# Side-chain changes in a minibinder against a DUF6988 family protein

The starting design, an 85-residue minibinder, lays its fourth helix against a largely helical surface of a DUF6988 family protein from Acidobacteriaceae. All structures and outcomes here are computed predictions, untested by experiment.

Target sequence: MQSVKPILGKHGFPADGRTLTVIGFISWLIEHHESILLLVMHDMVGSASALLRPVVEGSYRALWVNLPATDAEVKKFNERDEIDLRFGEIAAVLDTTYGMEGFFQKLKDRTWKHLNSYTHGGMQQIGRRFVKNEVANNYSEAEIYEMTTTATTIILLTVSFFLKRHGHMDSGDEIQSRLETYGANGDGKKAEAQPEAGG

Starting binder sequence: KKEEIKRAIFSFLLSDSDEGEEEFEKALKEIEKEDEELAEAIKKAYKQKKKAKKKEGSGFFSSSFFTLQTLIAILFFALLNWISR

This is the structural model for those sequences.
């Protein structure tokens, strides 16, 4: 997946506390996304999977700061590192705020148990250390794809909503194009193409 | 009216049931009149919803679930663009 940094770099943004906080989250999320991809490239899938929860939770928090949080709530977060809402409550606020019709709640409900297990050394991590009674990684290609797809999708969604809050619709279209390309790669690509005009 | 069409599409695709399928089909037909490519993308998500429904309870790494979530995110942006026209 190509970096979103060039798209973000096309624009200037206000230097208010809310905007700077979301930029900080996005910078942090981009680093973690790159880390997940790097870890997968080096067959360190257990470590990559442990980064999923920070990415999902951080994306939800970034989106909460981006629009629905009041100025007082943003100030409290900046000064105290406190958000008075539970993760499920944040998910509900995001669905209302961004008009996603339950997407954030559904994703949270379907994933949170497994994300906790990956991060905290649960059986989703420990059970993956064995193949045929030997210590080895036991992650399928489909599982690796789903892991990277989740991280990529939620980060791009976060960046897109941030750009839209600031009126950058053409850059939002670029994000959409990257999601479409990424989704198409799930079917694989033929190494063979139709013969070129070599005849 | 376009906001209502968006709601009908997303409400059905995110639902675990067939509730709203009639409203979804009407909404898809309205979109098909204006944008065949968008309509085809929505039909792909509908097919993935059927696959995900068959695999309900498969857990985090069901490929049908995450494929559907990716398609829904793509459709969200495409529908926002369609609304702005």
């Amino acid at each position: 997946m190509q970096s979103v940094k060039p798209i973000l770099g096309k624009h200037g943004f206000p230097a208010d506390g809310r905007t700077l906080t979301v930029i900080g989250f996005i910078s942090w999320l981009i680093e973690h996304h790159e880390s997940i991809l790097l870890l997968v490239m080096h067959d360190m899938v257990g470590s990559a999977s442990a980064l999923l929860r920070p990415v999902v939770e951080g994306s939800y928090r970034a989106l909460w700061v981006n629009l629905p949080a009041t100025d007082a709530e943003v100030k409290k977060f900046n000064e105290r590192d406190e958000i008075d809402l539970r993760f499920g409550e944040i998910a509900a606020v995001l669905d209302t705020t961004y008009g996603m019709e339950g997407f954030f709640q559904k994703l949270k409900d379907r994933t949170w148990k497994h994300l906790n297990s990956y991060t905290h050394g649960g059986m989703q991590q420990i059970g993956r250390r064995f193949v045929k009674n030997e210590v080895a990684n036991n992650y399928s290609e489909a599982e690796i794809y789903e892991m990277t797809t989740t991280a990529t999708t939620i980060i791009l969604l976060t960046v897109s909503f941030f750009l839209k809050r600031h009126g950058h619709m053409d850059s939002g279209d670029e994000i959409q194009s990257r999601l479409e390309t990424y989704g198409a790669n799930g079917d694989g690509k033929k190494a063979e193409a139709q013969p070129e005009a070599g005849g | 009216k376009k906001e209502e069409i968006k709601r009908a599409i997303f409400s059905f695709l995110l639902s675990d049931s067939d509730e709203g399928e009639e409203e979804f089909e009407k909404a898809l037909k309205e979109i098909e009149k204006e944008d065949e490519e968008l309509a085809e993308a929505i039909k792909k998500a509908y097919k993935q919803k059927k696959k995900a429904k068959k695999k309900e309870g498969s857990g985090f790494f069901s490929s049908s679930f995450f494929t559907l979530q990716t398609l829904i995110a793509i459709l969200f942006f495409a529908l926002l663009n369609w609304i702005s026209r």

Helix 4 of the binder runs from target Glu146 to a nonpolar patch formed by target Met100, Phe103, Leu157 and Phe161. Just before this helix, binder Phe60 and Phe61 reach toward target His114 and Tyr118. The binder's first helix meets the target loop around Glu101, and binder Asp16 forms salt bridges with target Lys106 and Arg110. Each mutant is made from the running best, the most favorable design up to that point, and every mutation is in the binder.

## 1. Phe77Leu

Phe77, in helix 4, rests against target Leu157, Ser160, Lys164 and Gln176. With Phe77Leu, predicted binding is essentially unaffected, and the starting design stays. Leucine keeps target Leu157 and reaches Leu179, while binder Leu80 meets target Phe161. Two backbone hydrogen bonds to target Glu146 disappear, so gains and losses may cancel.

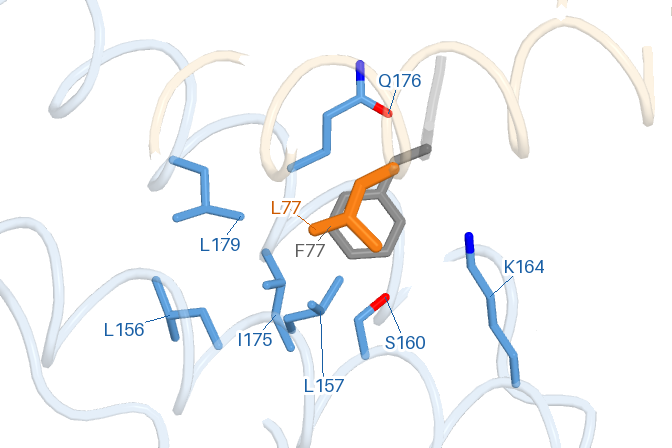
Phe77Leu near target Leu157 and Leu179, with the old side chain gray, the new one orange and target residues blue. Dashes in these pictures mark polar contacts in a single prediction; the text goes by what most predictions agree on, which may be fewer bonds.

## 2. Phe66Lys

Phe66, early in helix 4, lies against target Thr111, Glu146 and Thr150. Versus the running best, the Phe66Lys mutant is probably the weaker binder, and it is dropped. Its placement on the target is uncertain. A charged side chain may suit this site poorly, despite the nearby glutamate.

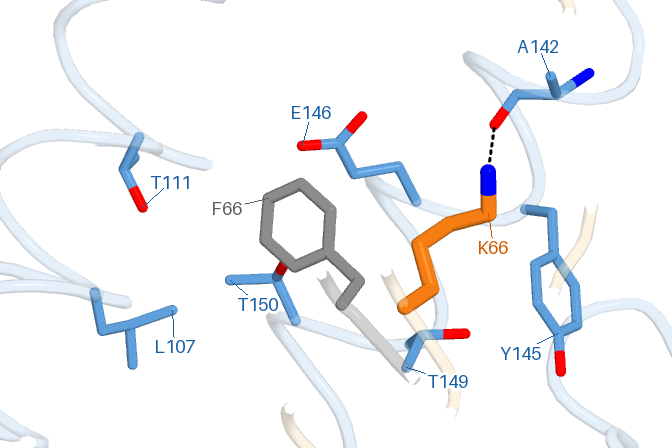
Phe66Lys among target Thr111, Glu146 and Thr150.

## 3. Phe60Gly

Phe60, in the loop before helix 4, touches target Leu52, Thr111 and His114. The Phe60Gly mutant is predicted to engage the target about as strongly as the running best, which is retained. The ring may be dispensable, but the mutant cannot be positioned reliably, so that inference is tentative.

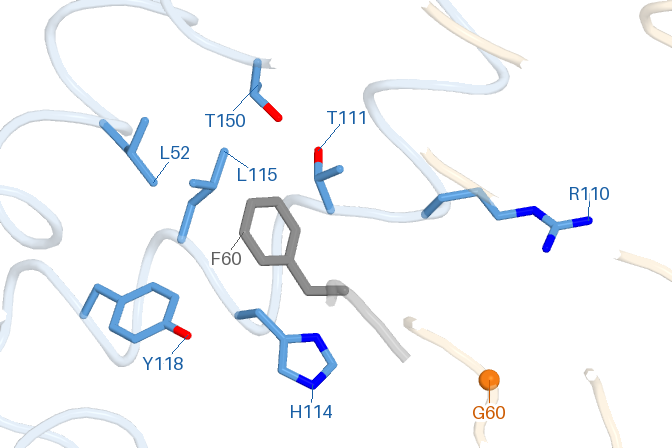
Phe60Gly, laid onto the earlier design's pose, near target Leu52, Thr111 and His114.

## 4. Gln69Ile

Gln69, in helix 4, leans on target Phe103. With Gln69Ile, predicted binding improves, and this mutant becomes the running best. Isoleucine keeps the same partner, although binder Ser62 loses its backbone hydrogen bond to target Glu146. A hydrocarbon side chain presumably suits the aromatic ring better than a polar amide does.

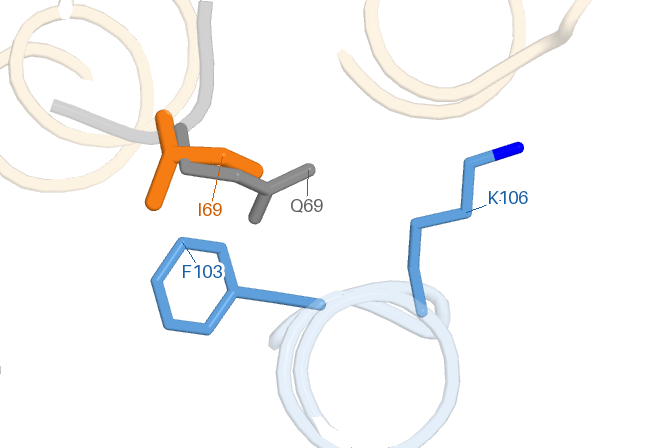
Gln69Ile beside target Phe103 and Lys106.

## 5. Phe66Trp

Phe66 still sits against target Thr111, Glu146 and Thr150. Versus the running best, the Phe66Trp mutant is probably an equally good binder, and phenylalanine stays. Tryptophan keeps these contacts and adds target Leu107, which binder Phe65 also reaches. The site seems to accept extra nonpolar bulk without rewarding it.

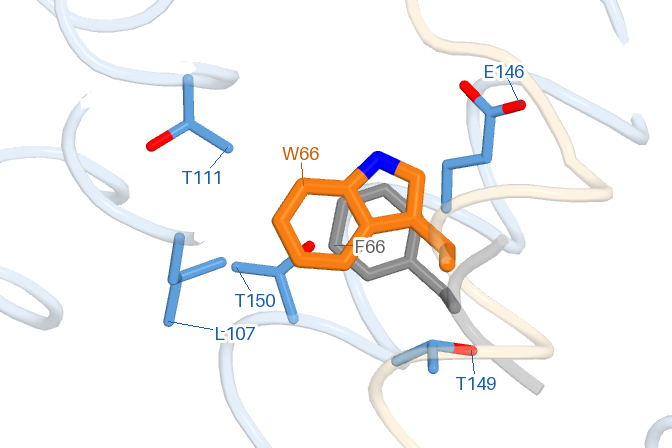
Phe66Trp among target Leu107, Thr111, Glu146 and Thr150.

## 6. Lys51Asn/Ile69Met

Lys51, in helix 3, has no lasting contact with the target, while Ile69 touches target Phe103. The double mutant is predicted to engage the target more strongly than the running best, and replaces it. Asn51 remains off the interface, whereas Met69 spans target Phe103, Lys106 and Leu107. Binder Phe60 also gains target Tyr118, and binder Phe65 gains target Lys106. Methionine's flexible reach is a plausible cause, though neither mutation is tested alone.

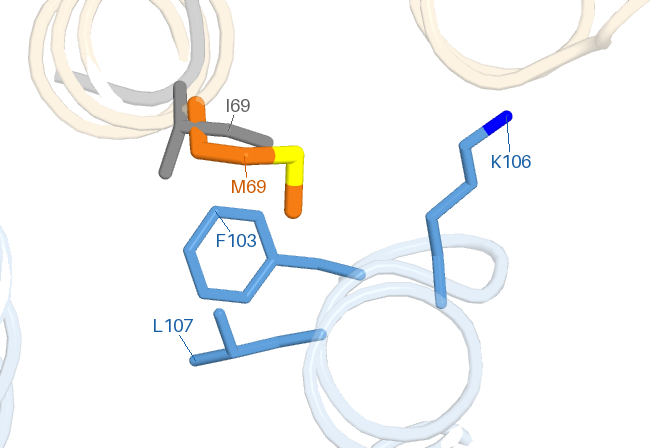
Ile69Met beside target Phe103, Lys106 and Leu107.

## 7. Ser64Lys/Ala73Asp

In helix 4, Ser64 grazes target Glu146, and Ala73 nestles against target Phe103 and Leu157. With these two mutations, predicted binding suffers greatly, and both are discarded. No dependable arrangement of the complex emerges. Burying a carboxylate between nonpolar residues is likely to be costly, but Lys64 may share the blame.

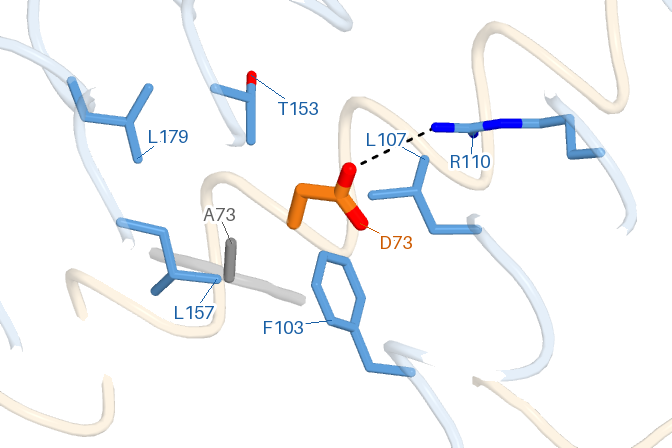
Ala73Asp near target Phe103 and Leu157.

## 8. Asp16Phe

Asp16, in the loop after helix 1, forms a salt bridge with target Lys106. Versus the running best, the Asp16Phe mutant is probably much the weaker binder, so aspartate stays. The ring touches that lysine but cannot pair with its charge, and binder Phe61 loses target Glu146. This basic spot appears to need an acidic partner.

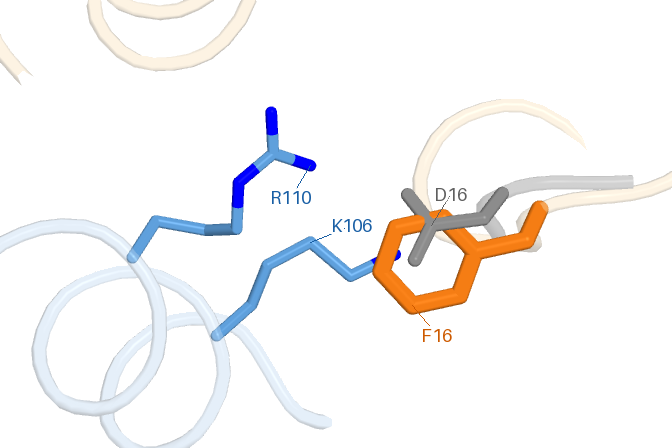
Asp16Phe beside target Lys106 and Arg110.

## 9. Ile5Ala/Ser11Arg

In helix 1, Ile5 lies away from the interface and Ser11 only brushes target Glu101. The double mutant is predicted to engage the target more strongly than the running best, and is carried forward. Neither new side chain holds a persistent contact, although binder Leu14 gains target Lys106 and binder Phe60 gains target Leu115. Arginine may favor the acidic neighborhood, but the contacts do not settle the cause.

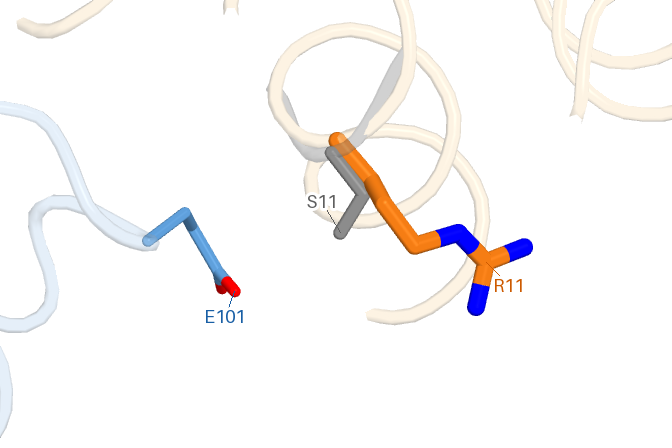
Ser11Arg near target Glu101.

## 10. Phe10Leu/Ala41Leu

Phe10, in helix 1, rests on target Glu101, while Ala41, in helix 3, makes no regular contact. With this pair, predicted binding improves, and both mutations are kept. Leu10 retains target Glu101, Leu41 stays clear of the target, and binder Arg11 now forms a salt bridge with that glutamate. The smaller residue at position 10 may give the arginine room, or Leu41 may steady the binder's fold.

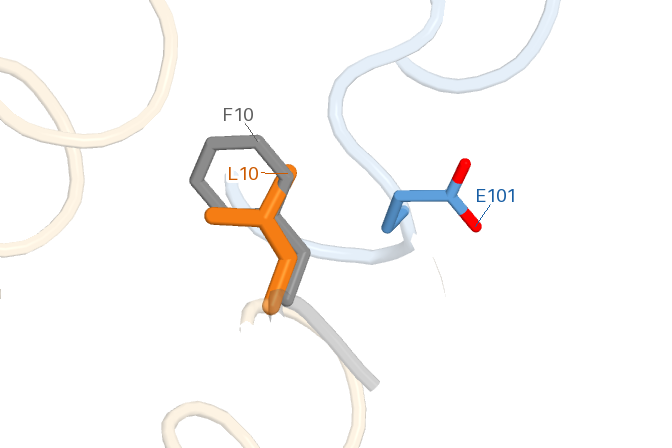
Phe10Leu beside target Glu101.

## 11. Ile72Leu/Phe76Leu

In helix 4, Ile72 meets target Phe103, and Phe76 lies against target Met100 and Phe161. Versus the running best, the double mutant is probably a far weaker binder, and it is set aside. Leu72 hardly reaches Phe103, Leu76 keeps only Met100, and binder Thr70 loses its hydrogen bond to target Thr153. Both replacements are nonpolar, which suggests that shape matters here, although their effects cannot be separated.

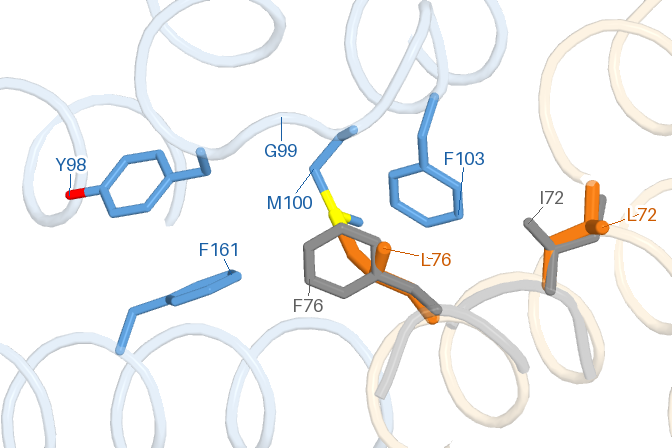
Ile72Leu/Phe76Leu near target Met100, Phe103 and Phe161.

## 12. Phe66Arg/Phe76Asp

Phe66 now touches target Leu107, Thr111, Glu146 and Thr150, with a backbone hydrogen bond to Glu146. Phe76 bridges target Met100 and Phe161. The double mutant is predicted to engage the target far less strongly than the running best, and is not retained. Arg66 turns to target Thr149 and hydrogen-bonds to the backbone of target Tyr182. Asp76 keeps Met100 and pairs with target Lys164, but loses Phe161. The new polar bonds apparently cannot repay the lost nonpolar contact.

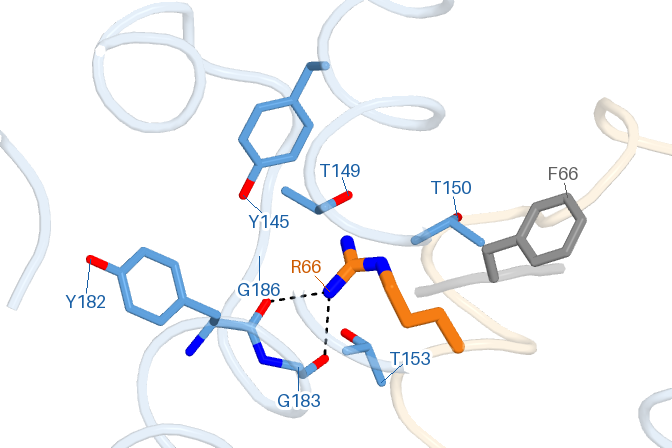
Phe66Arg near target Thr149 and Tyr182.

## 13. Phe76Pro

Phe76, against target Met100 and Phe161, is here changed alone. With Phe76Pro, predicted binding suffers greatly, and phenylalanine stays. Proline touches only Met100, the binder shifts, and its distant Phe60 loses target Thr111 and His114. All three replacements at position 76 forfeit Phe161, suggesting that this contact matters. Proline may also distort the helix, since it lacks a backbone hydrogen-bond donor.

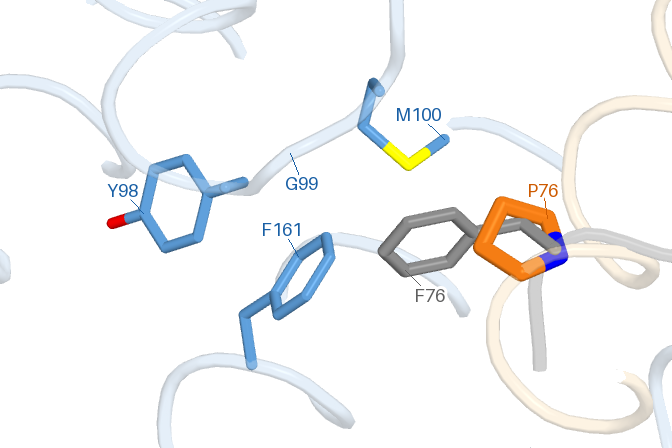
Phe76Pro near target Met100 and Phe161.

## 14. Thr70Ile

Thr70, in helix 4, hydrogen-bonds to target Thr153. Versus the running best, the Thr70Ile mutant is probably the weaker binder, and it is dropped. Isoleucine touches target Thr149 instead, while binder Phe66 loses target Leu107 and its backbone bond to target Glu146. The hydroxyl, which isoleucine lacks, may help hold the helix in register.

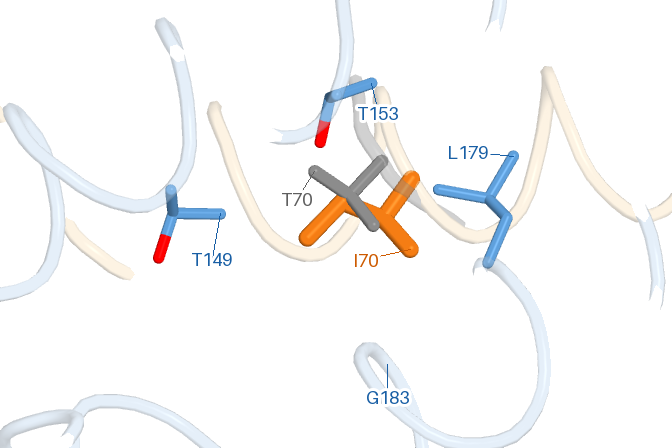
Thr70Ile near target Thr149 and Thr153.

## 15. Phe66Pro

Phe66 contacts target Leu107, Thr111, Glu146 and Thr150, and its backbone bonds to Glu146. The Phe66Pro mutant is predicted to engage the target more strongly than the running best, and takes its place. Proline settles against target Tyr145, Glu146 and Thr149. Binder Ser63 touches Tyr145 and binder Thr67 hydrogen-bonds to it. Binder Phe60 gains a backbone bond to target Arg110, though it and Phe61 shed some other contacts. Proline is often tolerated near the start of a helix, and here it may set a better local geometry while remaining uncharged.

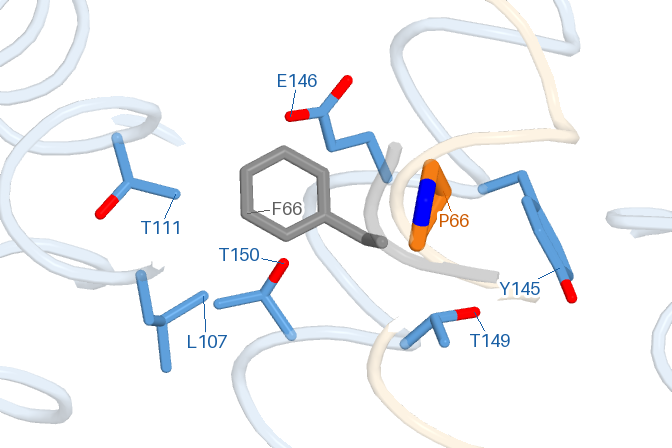
Phe66Pro beside target Tyr145, Glu146 and Thr149.

## 16. Phe61Glu/Ile74Ala

Loop residue Phe61 touches target His114, Ala142, Glu143 and Glu146, while Ile74, in helix 4, meets target Leu179 and Glu180. With these mutations, predicted binding is little changed, and neither is adopted. Glu61 only skims Ala142, but Ala74 keeps both partners. Binder Leu41, Phe60 and Thr67 gain contacts with target Glu180, Glu143 and Gly186, respectively, which may offset the missing ring and the lost backbone bond to target Arg110.

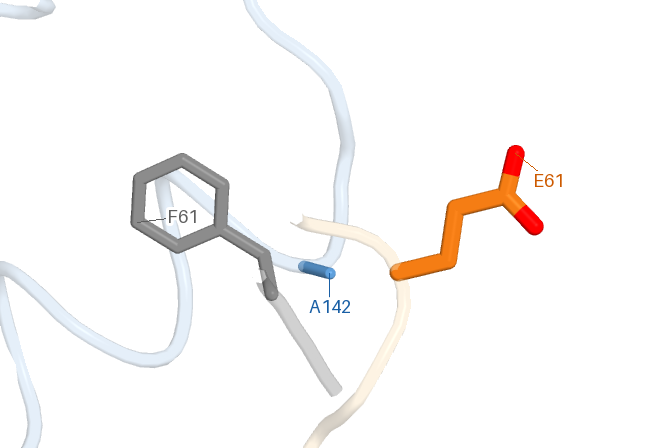
Phe61Glu near target Ala142, with the old binder laid onto the new pose.

## 17. Ser62Arg/Phe77Leu

Loop residue Ser62 lightly touches target Ala142 and Glu146, and Phe77 rests on target Leu157, Phe161 and Gln176. Versus the running best, the double mutant is probably a much weaker binder, and it is discarded. Arg62 only brushes target Arg110 and Glu146, while Leu77 trades Phe161 for target Ser160. Binder Phe60 shifts its backbone bond from Arg110 to Glu146, and binder Ser63 loses target Tyr145. The earlier tolerance of Phe77Leu points toward Arg62, but the design has since changed, so either mutation could be responsible.

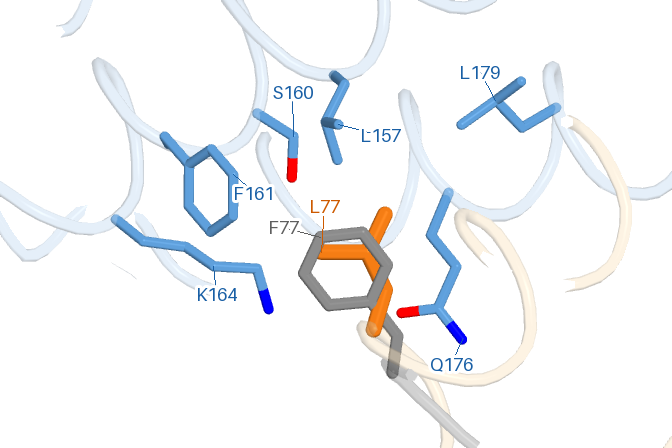
Phe77Leu near target Leu157, Ser160, Phe161 and Gln176.

## 18. Ser64Leu

Ser64, near the start of helix 4, now has no consistent target contact. The Ser64Leu mutant is predicted to engage the target less strongly than the running best, which stands. Leucine also finds no partner, yet the hydrogen bonds from binder Phe60 to target Arg110 and from binder Thr67 to target Tyr145 vanish. The effect is presumably indirect, perhaps through the shape of the helix's first turn.

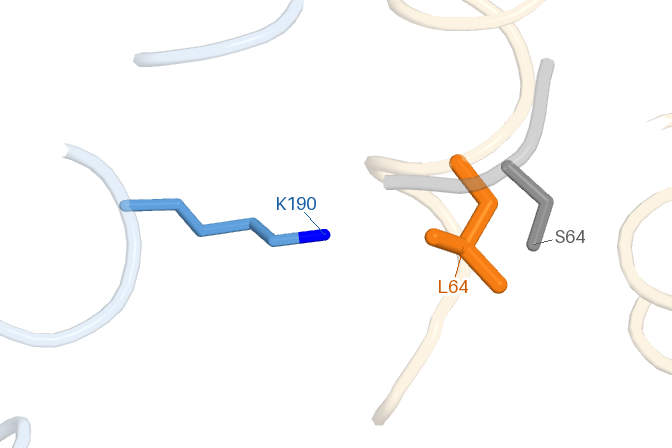
Ser64Leu with target Lys190.

## The best design and what the target favors

The best design overall is the one reached with mutant 15, carrying Ile5Ala/Phe10Leu/Ser11Arg/Ala41Leu/Lys51Asn/Phe66Pro/Gln69Met. It is predicted to bind far better than the starting design, and its interface is modelled with confidence.

Final binder sequence: KKEEAKRAILRFLLSDSDEGEEEFEKALKEIEKEDEELAELIKKAYKQKKNAKKKEGSGFFSSSFPTLMTLIAILFFALLNWISR

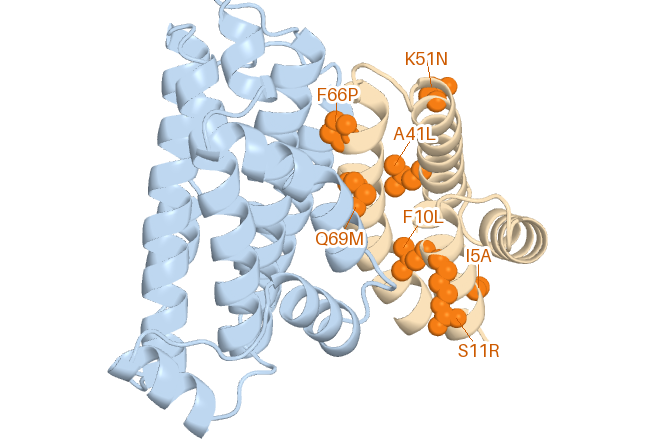
The whole final complex, with the target pale blue, the binder pale orange and side chains that differ from the start as orange spheres.

The predictions favor a nonpolar face on binder helix 4, fitted to target Met100, Phe103, Leu107, Leu157 and Phe161. This means methionine at binder position 69 and phenylalanine at 76, with Ile72, Ala73 and Phe77 best left in place, although the evidence for those three comes largely from paired mutations. At position 66, proline is favored over aromatic rings, seemingly because it brings the helix against target Tyr145.

Polar partners complete the modelled interface. Binder Asp16 supplies an acid for target Lys106, and binder Thr70 a hydroxyl for target Thr153. Binder Thr67 bonds to target Tyr145, and binder Arg11 pairs with target Glu101. Binder positions 60, 61 and 74 appear more forgiving.

The predictions disfavor nonpolar replacements for binder Asp16 or Thr70, proline at 76 and positive charge at 66. Less certainly, they warn against acids at 73 or 76 and against large side chains in place of the serines at 62 and 64.